# Fitting a minibinder to a response regulator domain

A surface that mixes oily and charged side chains asks a binder to cover the former without stranding the latter away from water. The target here, a response regulatory domain-containing protein from Pseudomonadota, posed that problem with a helical site where leucines and a phenylalanine lay among glutamates, a lysine and small polar residues.

Target sequence: MPIPAFLVEDSAVIRKNLIPTLAELAGVSVIAFAEGQADALEWLRSHDGQWQLVIVDLFLKEGSGLGIIAECKQKRPLAPVVVLTNYATADMRRRCLELGADAFFDKSSQLEEFFSYCEQHFVN

Starting 65-residue minibinder: MMREFQRMFNEFKRRDRRKPAYAHYDDGEMAVLFLREMKRRIRSGEERAALKRFLIAVQFGLPLN

Co-folded model of the target and the binder:
Amino acid sequence: MPIPAFLVEDSAVIRKNLIPTLAELAGVSVIAFAEGQADALEWLRSHDGQWQLVIVDLFLKEGSGLGIIAECKQKRPLAPVVVLTNYATADMRRRCLELGADAFFDKSSQLEEFFSYCEQHFVN
Amino acid sequence: MMREFQRMFNEFKRRDRRKPAYAHYDDGEMAVLFLREMKRRIRSGEERAALKRFLIAVQFGLPLN
């Protein structure tokens, strides 16, 4: 059974490539996406019970992925939140993990690790 | 093994883009079809891991080293 996920990613090119690859390699079905924090939180609140995983970028056209992590973990502490971002500094990793992110991956150098993580932890 | 997958993928694209259903598919869409075809043929875990790395490289424009 595919795992229903919500994706927060503001690049259409990245979404076009990432969404089918998540389905093929990790059994993760992206059921909706948002490009910014406000739209993401509105969708997640409105569709409670329909999603099991959030994949979030930190730098968005509007708002920040940090705010999304914080609210998701406050309201759904058992639902995994995975960070996938182009700016994976040690400081940002620490801040995300302190907010409760379940994993943190660099888009530029850790895509293989990201897909392996999703395959191993969510395909059951 | 990545160069071999690239060669096979190039042949796959030439063959399958002649079909009307796939004539307008881009490389990323063709790579998904290629991965599905290769999964049926490959039995080794190492080959499957390499195939996954190949798909990621095509989808995200990464080097095939």

Nothing was tested at the bench: every structure and every effect on binding came from a model.

The binder approached with its second and third helices. Each mutant was built on and compared with the reference, the best design up to that point.

## Lys52→His and Ile56→Trp

On the binder's third helix, Lys52 rested against the target's Leu25 and formed a salt bridge with Glu119. Ile56 nestled among target residues Leu25, Leu111, Glu112 and Phe115.

Together, the mutations were a large setback for predicted binding. No reliable bound arrangement emerged. Tryptophan may have been too bulky for the space, and histidine lacks lysine's reach and dependable charge.

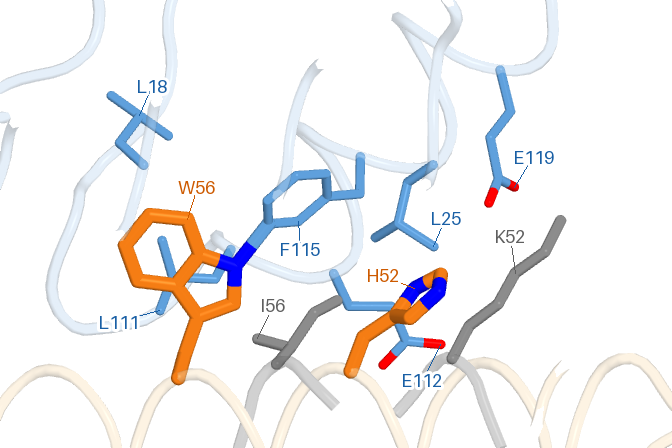
Ile56→Trp and Lys52→His near target Leu25, Leu111, Phe115 and Glu119, with old side chains gray, new ones orange and target residues blue. The close-ups each come from a single predicted structure, whose polar contacts are dashed; a bond that most other predictions lack is treated as absent in the text.

## Val32→His and Phe60→His

The binder's Val32, on the second helix, leaned on target Glu24. Phe60, on the third, touched the target's Asn17, Leu18, Leu111 and Phe115.

Predicted affinity went sharply down, and the model could not place the mutant with confidence. A polar imidazole was probably a poor substitute for a phenyl ring among oily neighbors, though His32 could also have contributed.

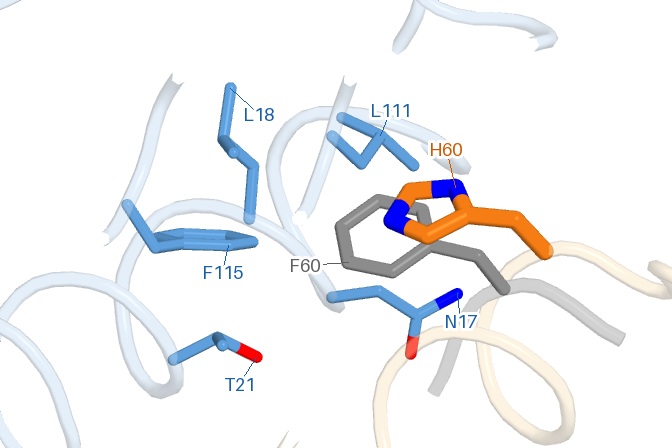
Phe60→His beside target Asn17, Leu18, Leu111 and Phe115.

## Asp26→Tyr and Lys39→Arg

Both original binder residues made salt bridges: Asp26, in a loop, with target Lys16, and Lys39, on the second helix, with target Glu24.

This pair gave a modelled affinity that was compromised. Arg39 preserved its bridge, whereas Tyr26 found no lasting partner. Removing the negative charge opposite Lys16 seemed the likelier cause.

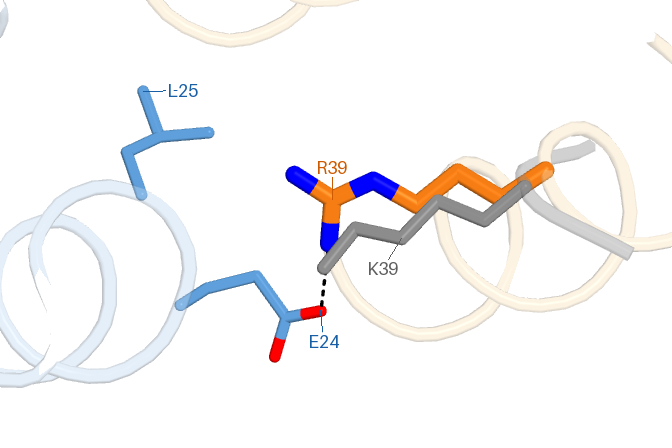
Lys39→Arg with target Glu24 and Leu25.

## Gly28→Ser and Gln59→Met

The binder's Gly28, on the second helix, had no persistent contact. Gln59, on the third, hydrogen-bonded to target Thr21 and, through its backbone, to Asn17.

The mutant's predicted association with the target was favored over that of the reference, which it replaced. Ser28 added a hydrogen bond to Asn17. Met59 gave up the Thr21 bond but kept the backbone one and lay against Asn17, while binder Phe60 gained contact with Thr21. Either the new hydroxyl or the altered packing could have helped.

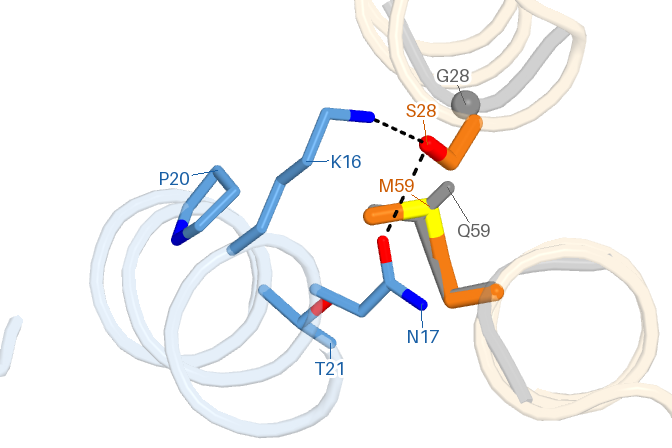
Gln59→Met and Gly28→Ser near target Lys16, Asn17, Pro20 and Thr21.

## Arg36→Tyr, Arg53→Lys and Leu55→Ile

The binder's Arg36 and Arg53 lay against target Glu24 and Glu112, respectively, each forming a salt bridge. Leu55 touched target Leu25.

For this mutant, computed affinity fell steeply. Both bridges disappeared, although Tyr36 still touched and hydrogen-bonded to Glu24 and Lys53 still lay against Glu112. Ile55 only grazed Leu25, and binder Val32 lost Glu24. Weaker charge pairing and looser packing probably added up.

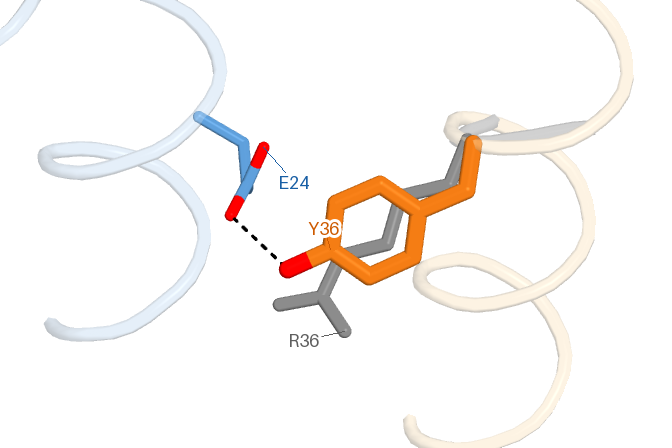
Arg36→Tyr opposite target Glu24.

## Ser44→Asp and Met59→Gln

The binder's Ser44 sat in a loop with no stable target contact. Met59, whose mutation restored the starting residue, packed and hydrogen-bonded against target Asn17.

The predicted effect on binding was essentially null, and the reference stayed. Asp44 engaged nothing. Gln59 hydrogen-bonded to Asn17 and Thr21, but binder Phe60 lost its packing on both, and Lys39 lost a hydrogen bond to the target's Glu24 backbone. Polar bonding and packing apparently traded evenly, hinting that Ser28 had supplied much of the earlier gain.

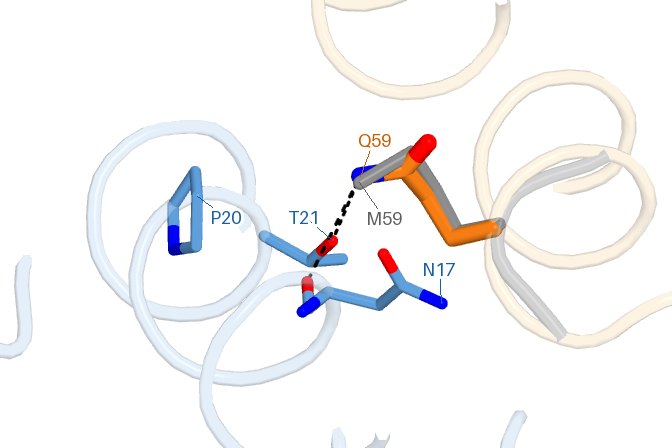
Met59→Gln near target Asn17, Pro20 and Thr21.

## Arg53→Tyr and Ile56→Met

The binder's Arg53 paired with target Glu112, and Ile56 occupied the patch formed by Leu25, Leu111, Glu112 and Phe115.

These mutations dealt predicted binding a severe setback, leaving no trustworthy model of the complex. Tyrosine removed a charge, and flexible methionine may have filled the patch less well than compact, branched isoleucine. Their shares could not be separated.

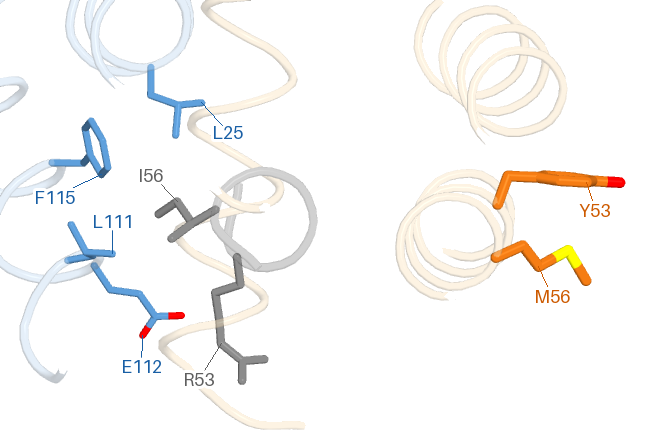
Ile56→Met and Arg53→Tyr, laid onto the earlier design's pose, with target Leu25, Leu111, Glu112 and Phe115.

## Leu35→Tyr, Lys52→Ser and Phe60→Ile

On the binder's second helix, Leu35 touched target Glu24 and Leu25. Lys52 spanned Leu25 and Glu119, and Phe60 contacted Asn17, Leu18, Thr21, Leu111 and Phe115.

Modelled affinity dropped a long way. Tyr35 kept leucine's partners, but Ser52 retained only Leu25 and Ile60 only Leu111. Binder Lys39 also lost its bonds to Glu24. The shorter side chains at 52 and 60 probably could not reach far enough.

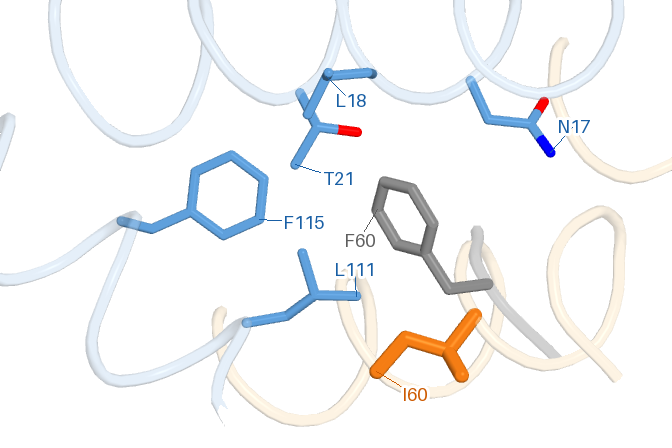
Phe60→Ile among target Asn17, Leu18, Thr21, Leu111 and Phe115.

## Glu29→Asp, Arg36→Gly and Lys52→Ser

The binder's Glu29, on the second helix, rested on target Lys16, while Arg36 and Lys52 bridged to Glu24 and Glu119.

The combination gave a badly compromised predicted affinity. Asp29 gained a salt bridge to Lys16, but Gly36 made no lasting contact and Ser52 again touched only Leu25. The new ion pair apparently could not repay those lost, and glycine may also have loosened the helix.

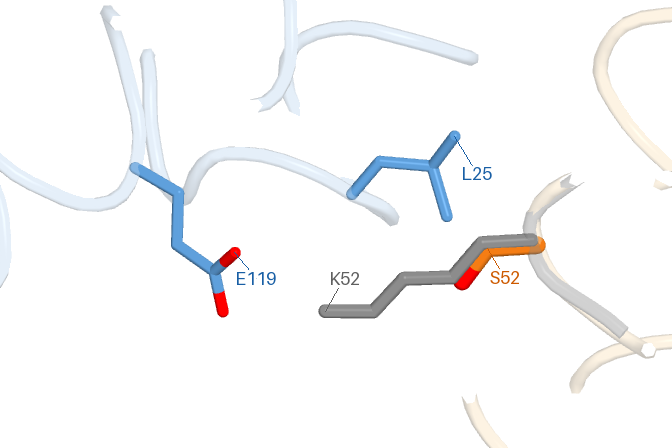
Lys52→Ser with target Leu25 and Glu119.

## Leu35→Met, Arg53→Asn and Met59→Thr

The binder's Leu35 covered target Glu24 and Leu25, Arg53 paired with Glu112, and Met59 sat against Asn17.

Association was predicted to be strongly disfavored relative to the reference. Met35 lost Leu25, Asn53 touched Glu112 without a salt bridge, and binder Val32 slipped off Glu24. Thr59 kept methionine's contacts, so the other positions were the more obvious suspects, although threonine also suits helices poorly.

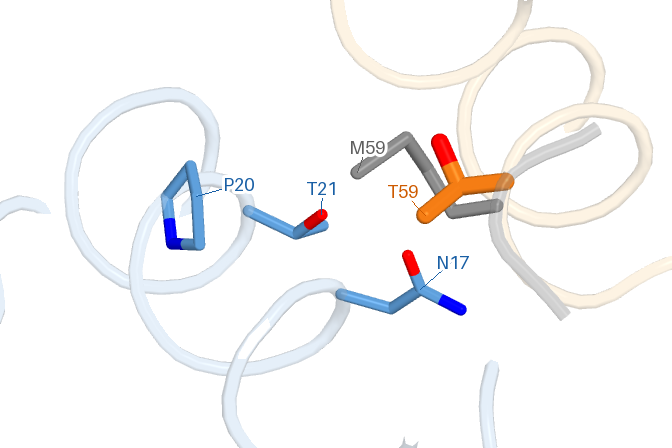
Met59→Thr beside target Asn17, Pro20 and Thr21.

## Glu11→Arg, Met30→Ile and Leu35→Phe

Neither Glu11, on the binder's first helix, nor Met30, on its second, touched the target consistently. Leu35 lay over target Glu24 and Leu25.

Predicted affinity rose, and this mutant became the reference. Arg11 and Ile30 stayed out of contact, and Phe35 kept leucine's partners. The broader ring may have covered them better, though indirect effects of the other mutations remained possible. Binder Lys39 lost its salt bridge and hydrogen bond to Glu24, suggesting that these were dispensable.

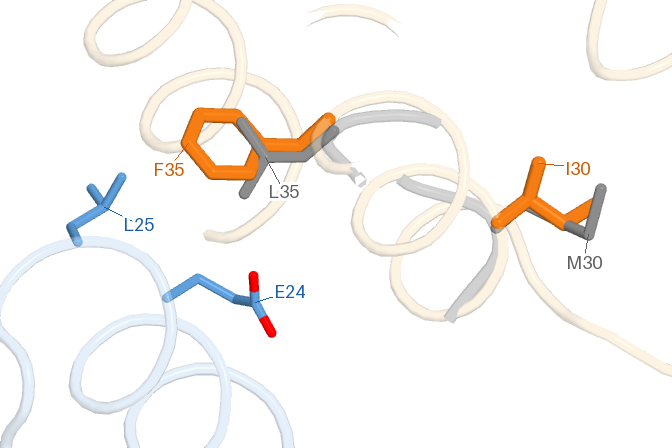
Leu35→Phe and Met30→Ile, with target Glu24 and Leu25.

## Phe35→Ile and Phe60→Met

The binder's Phe35 covered target Glu24 and Leu25, while Phe60 spread across Asn17, Leu18, Thr21, Leu111 and Phe115.

The computed effect on binding was very unfavorable. Ile35 made no sustained contact, and Met60 lost Thr21 and Phe115. Binder Lys39 recovered its bonds to Glu24 and Met59 reached target Pro20, without rescuing the mutant. Hydrophobicity alone seemed insufficient, as size and shape probably mattered too.

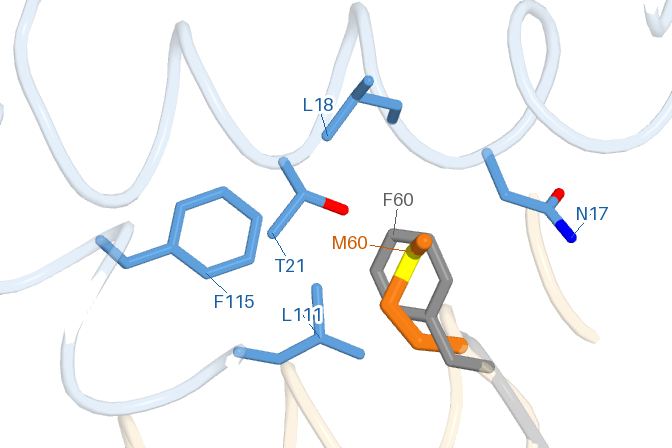
Phe60→Met among target Asn17, Leu18, Thr21, Leu111 and Phe115.

## Met8→Gln, Ile42→Leu and Leu55→Phe

The binder's Met8, on the first helix, and Ile42, in a loop, had no steady partners on the target. Leu55, on the third helix, touched Leu25.

The set was a roughly neutral change for predicted binding and was not kept. Gln8 and Leu42 remained uninvolved, while Phe55 reached target Thr21 and Glu24 as well as Leu25. Either the wider coverage added little or the other mutations offset it.

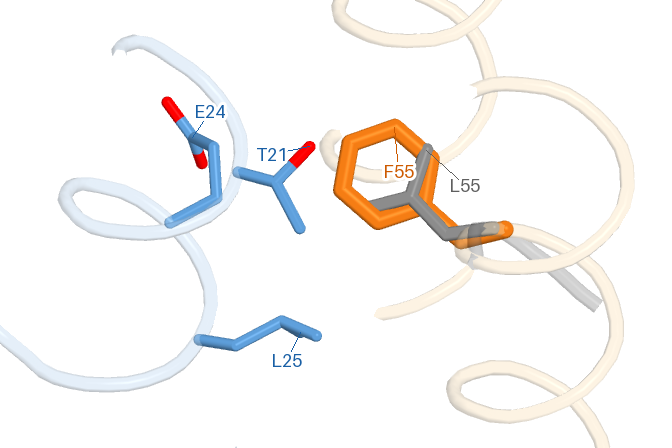
Leu55→Phe against target Thr21, Glu24 and Leu25.

## Asp16→Glu, Glu47→Ala and Leu55→Phe

The binder's Asp16, on the first helix, and Glu47, on the third, lacked stable target contacts. Leu55 again started against target Leu25.

Modelled affinity went up, making this the new reference. Phe55 covered Thr21, Glu24 and Leu25 as before, and Glu16 and Ala47 touched nothing on the target, so contacts did not explain the difference from the previous mutant. Both of these replacements tend to favor helices and may have steadied the fold.

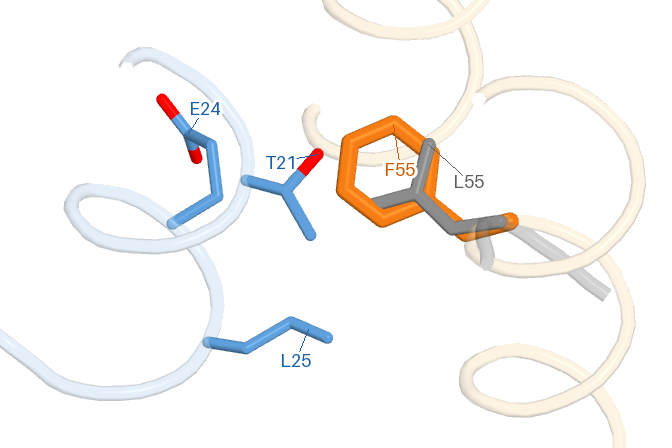
Leu55→Phe alongside target Thr21, Glu24 and Leu25.

## Arg53→Phe and Leu62→Glu

In this reference, binder Arg53 lay against target Glu112 without a salt bridge. Leu62, in the terminal loop, just brushed Leu111.

The resulting affinity was predicted to be severely compromised, with no dependable docking. Phenylalanine may have crowded Glu112 while offering no opposite charge, and Glu62 brought an acid toward an oily patch on an already acidic surface.

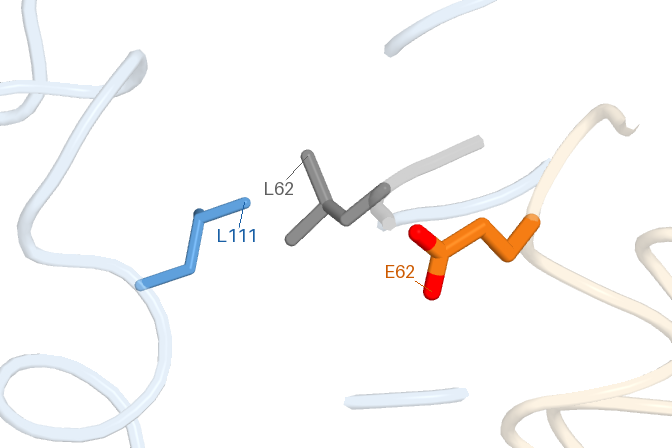
Leu62→Glu, laid onto the earlier design's pose, near target Leu111.

## Ser28→Asn, Lys52→Asp and Met59→Ser

The binder's Ser28 now hydrogen-bonded to target Lys16 and Asn17. Lys52 engaged Leu25 and Glu119, and Met59 engaged Asn17.

Predicted association was heavily disfavored relative to the reference, and the model settled on no convincing complex. Asp52 would have faced Glu119 with a like charge, a plausible cause, although a larger residue at 28 or a smaller one at 59 might also have hurt.

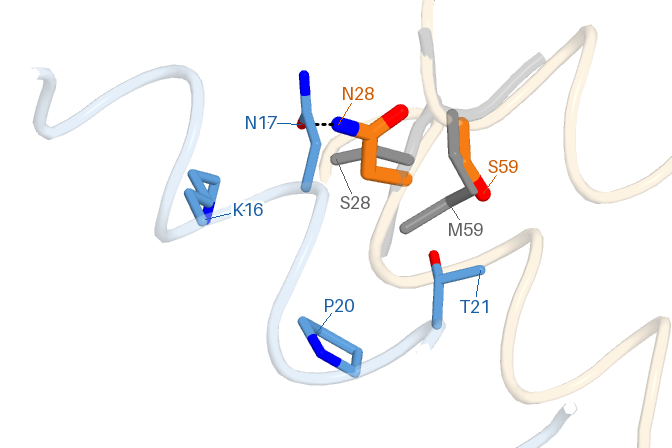
Met59→Ser and Ser28→Asn near target Lys16, Asn17, Pro20 and Thr21.

## The resulting design

The best design overall carried Glu11→Arg, Asp16→Glu, Gly28→Ser, Met30→Ile, Leu35→Phe, Glu47→Ala, Leu55→Phe and Gln59→Met. It was predicted to bind far better than the starting binder, through a confidently modelled interface.

Final sequence: MMREFQRMFNRFKRRERRKPAYAHYDDSEIAVLFFREMKRRIRSGEARAALKRFFIAVMFGLPLN

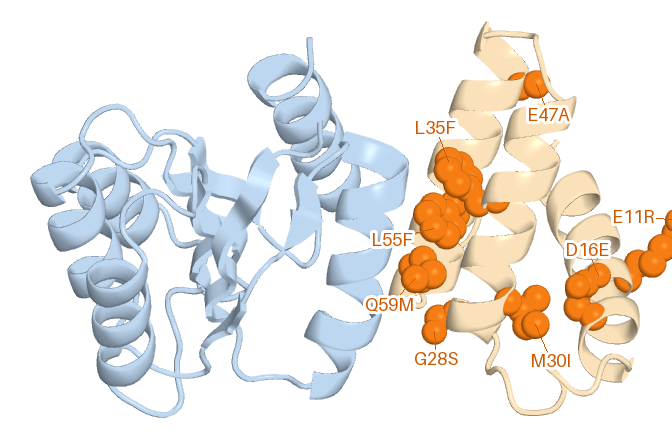
The whole final complex, with the target pale blue, the binder pale orange and side chains that differ from the start as orange spheres.

## What this target wants

Because mutations always came in groups, individual preferences were inferences. The predictions favored a well-filled hydrophobic center: binder Ile56 against target Leu25 and Phe115, Phe60 across Leu18, Leu111 and Phe115, and phenylalanines at 35 and 55 over Glu24 and Leu25.

Around that center, they favored long, positive binder side chains, with Arg36 facing target Glu24, Lys52 facing Glu119 and Arg53 facing Glu112. Near the target's Lys16 and Asn17, they favored acidic Asp26, a small hydrogen-bonding Ser28, and either methionine or glutamine at 59.

The changes to avoid were those found in mutants with poor predicted binding: replacing the ring at 60, reshaping Ile56, putting isoleucine or methionine at 35, dropping the acid at 26, and shortening, neutralizing or reversing the positive side chains at 36, 52 and 53.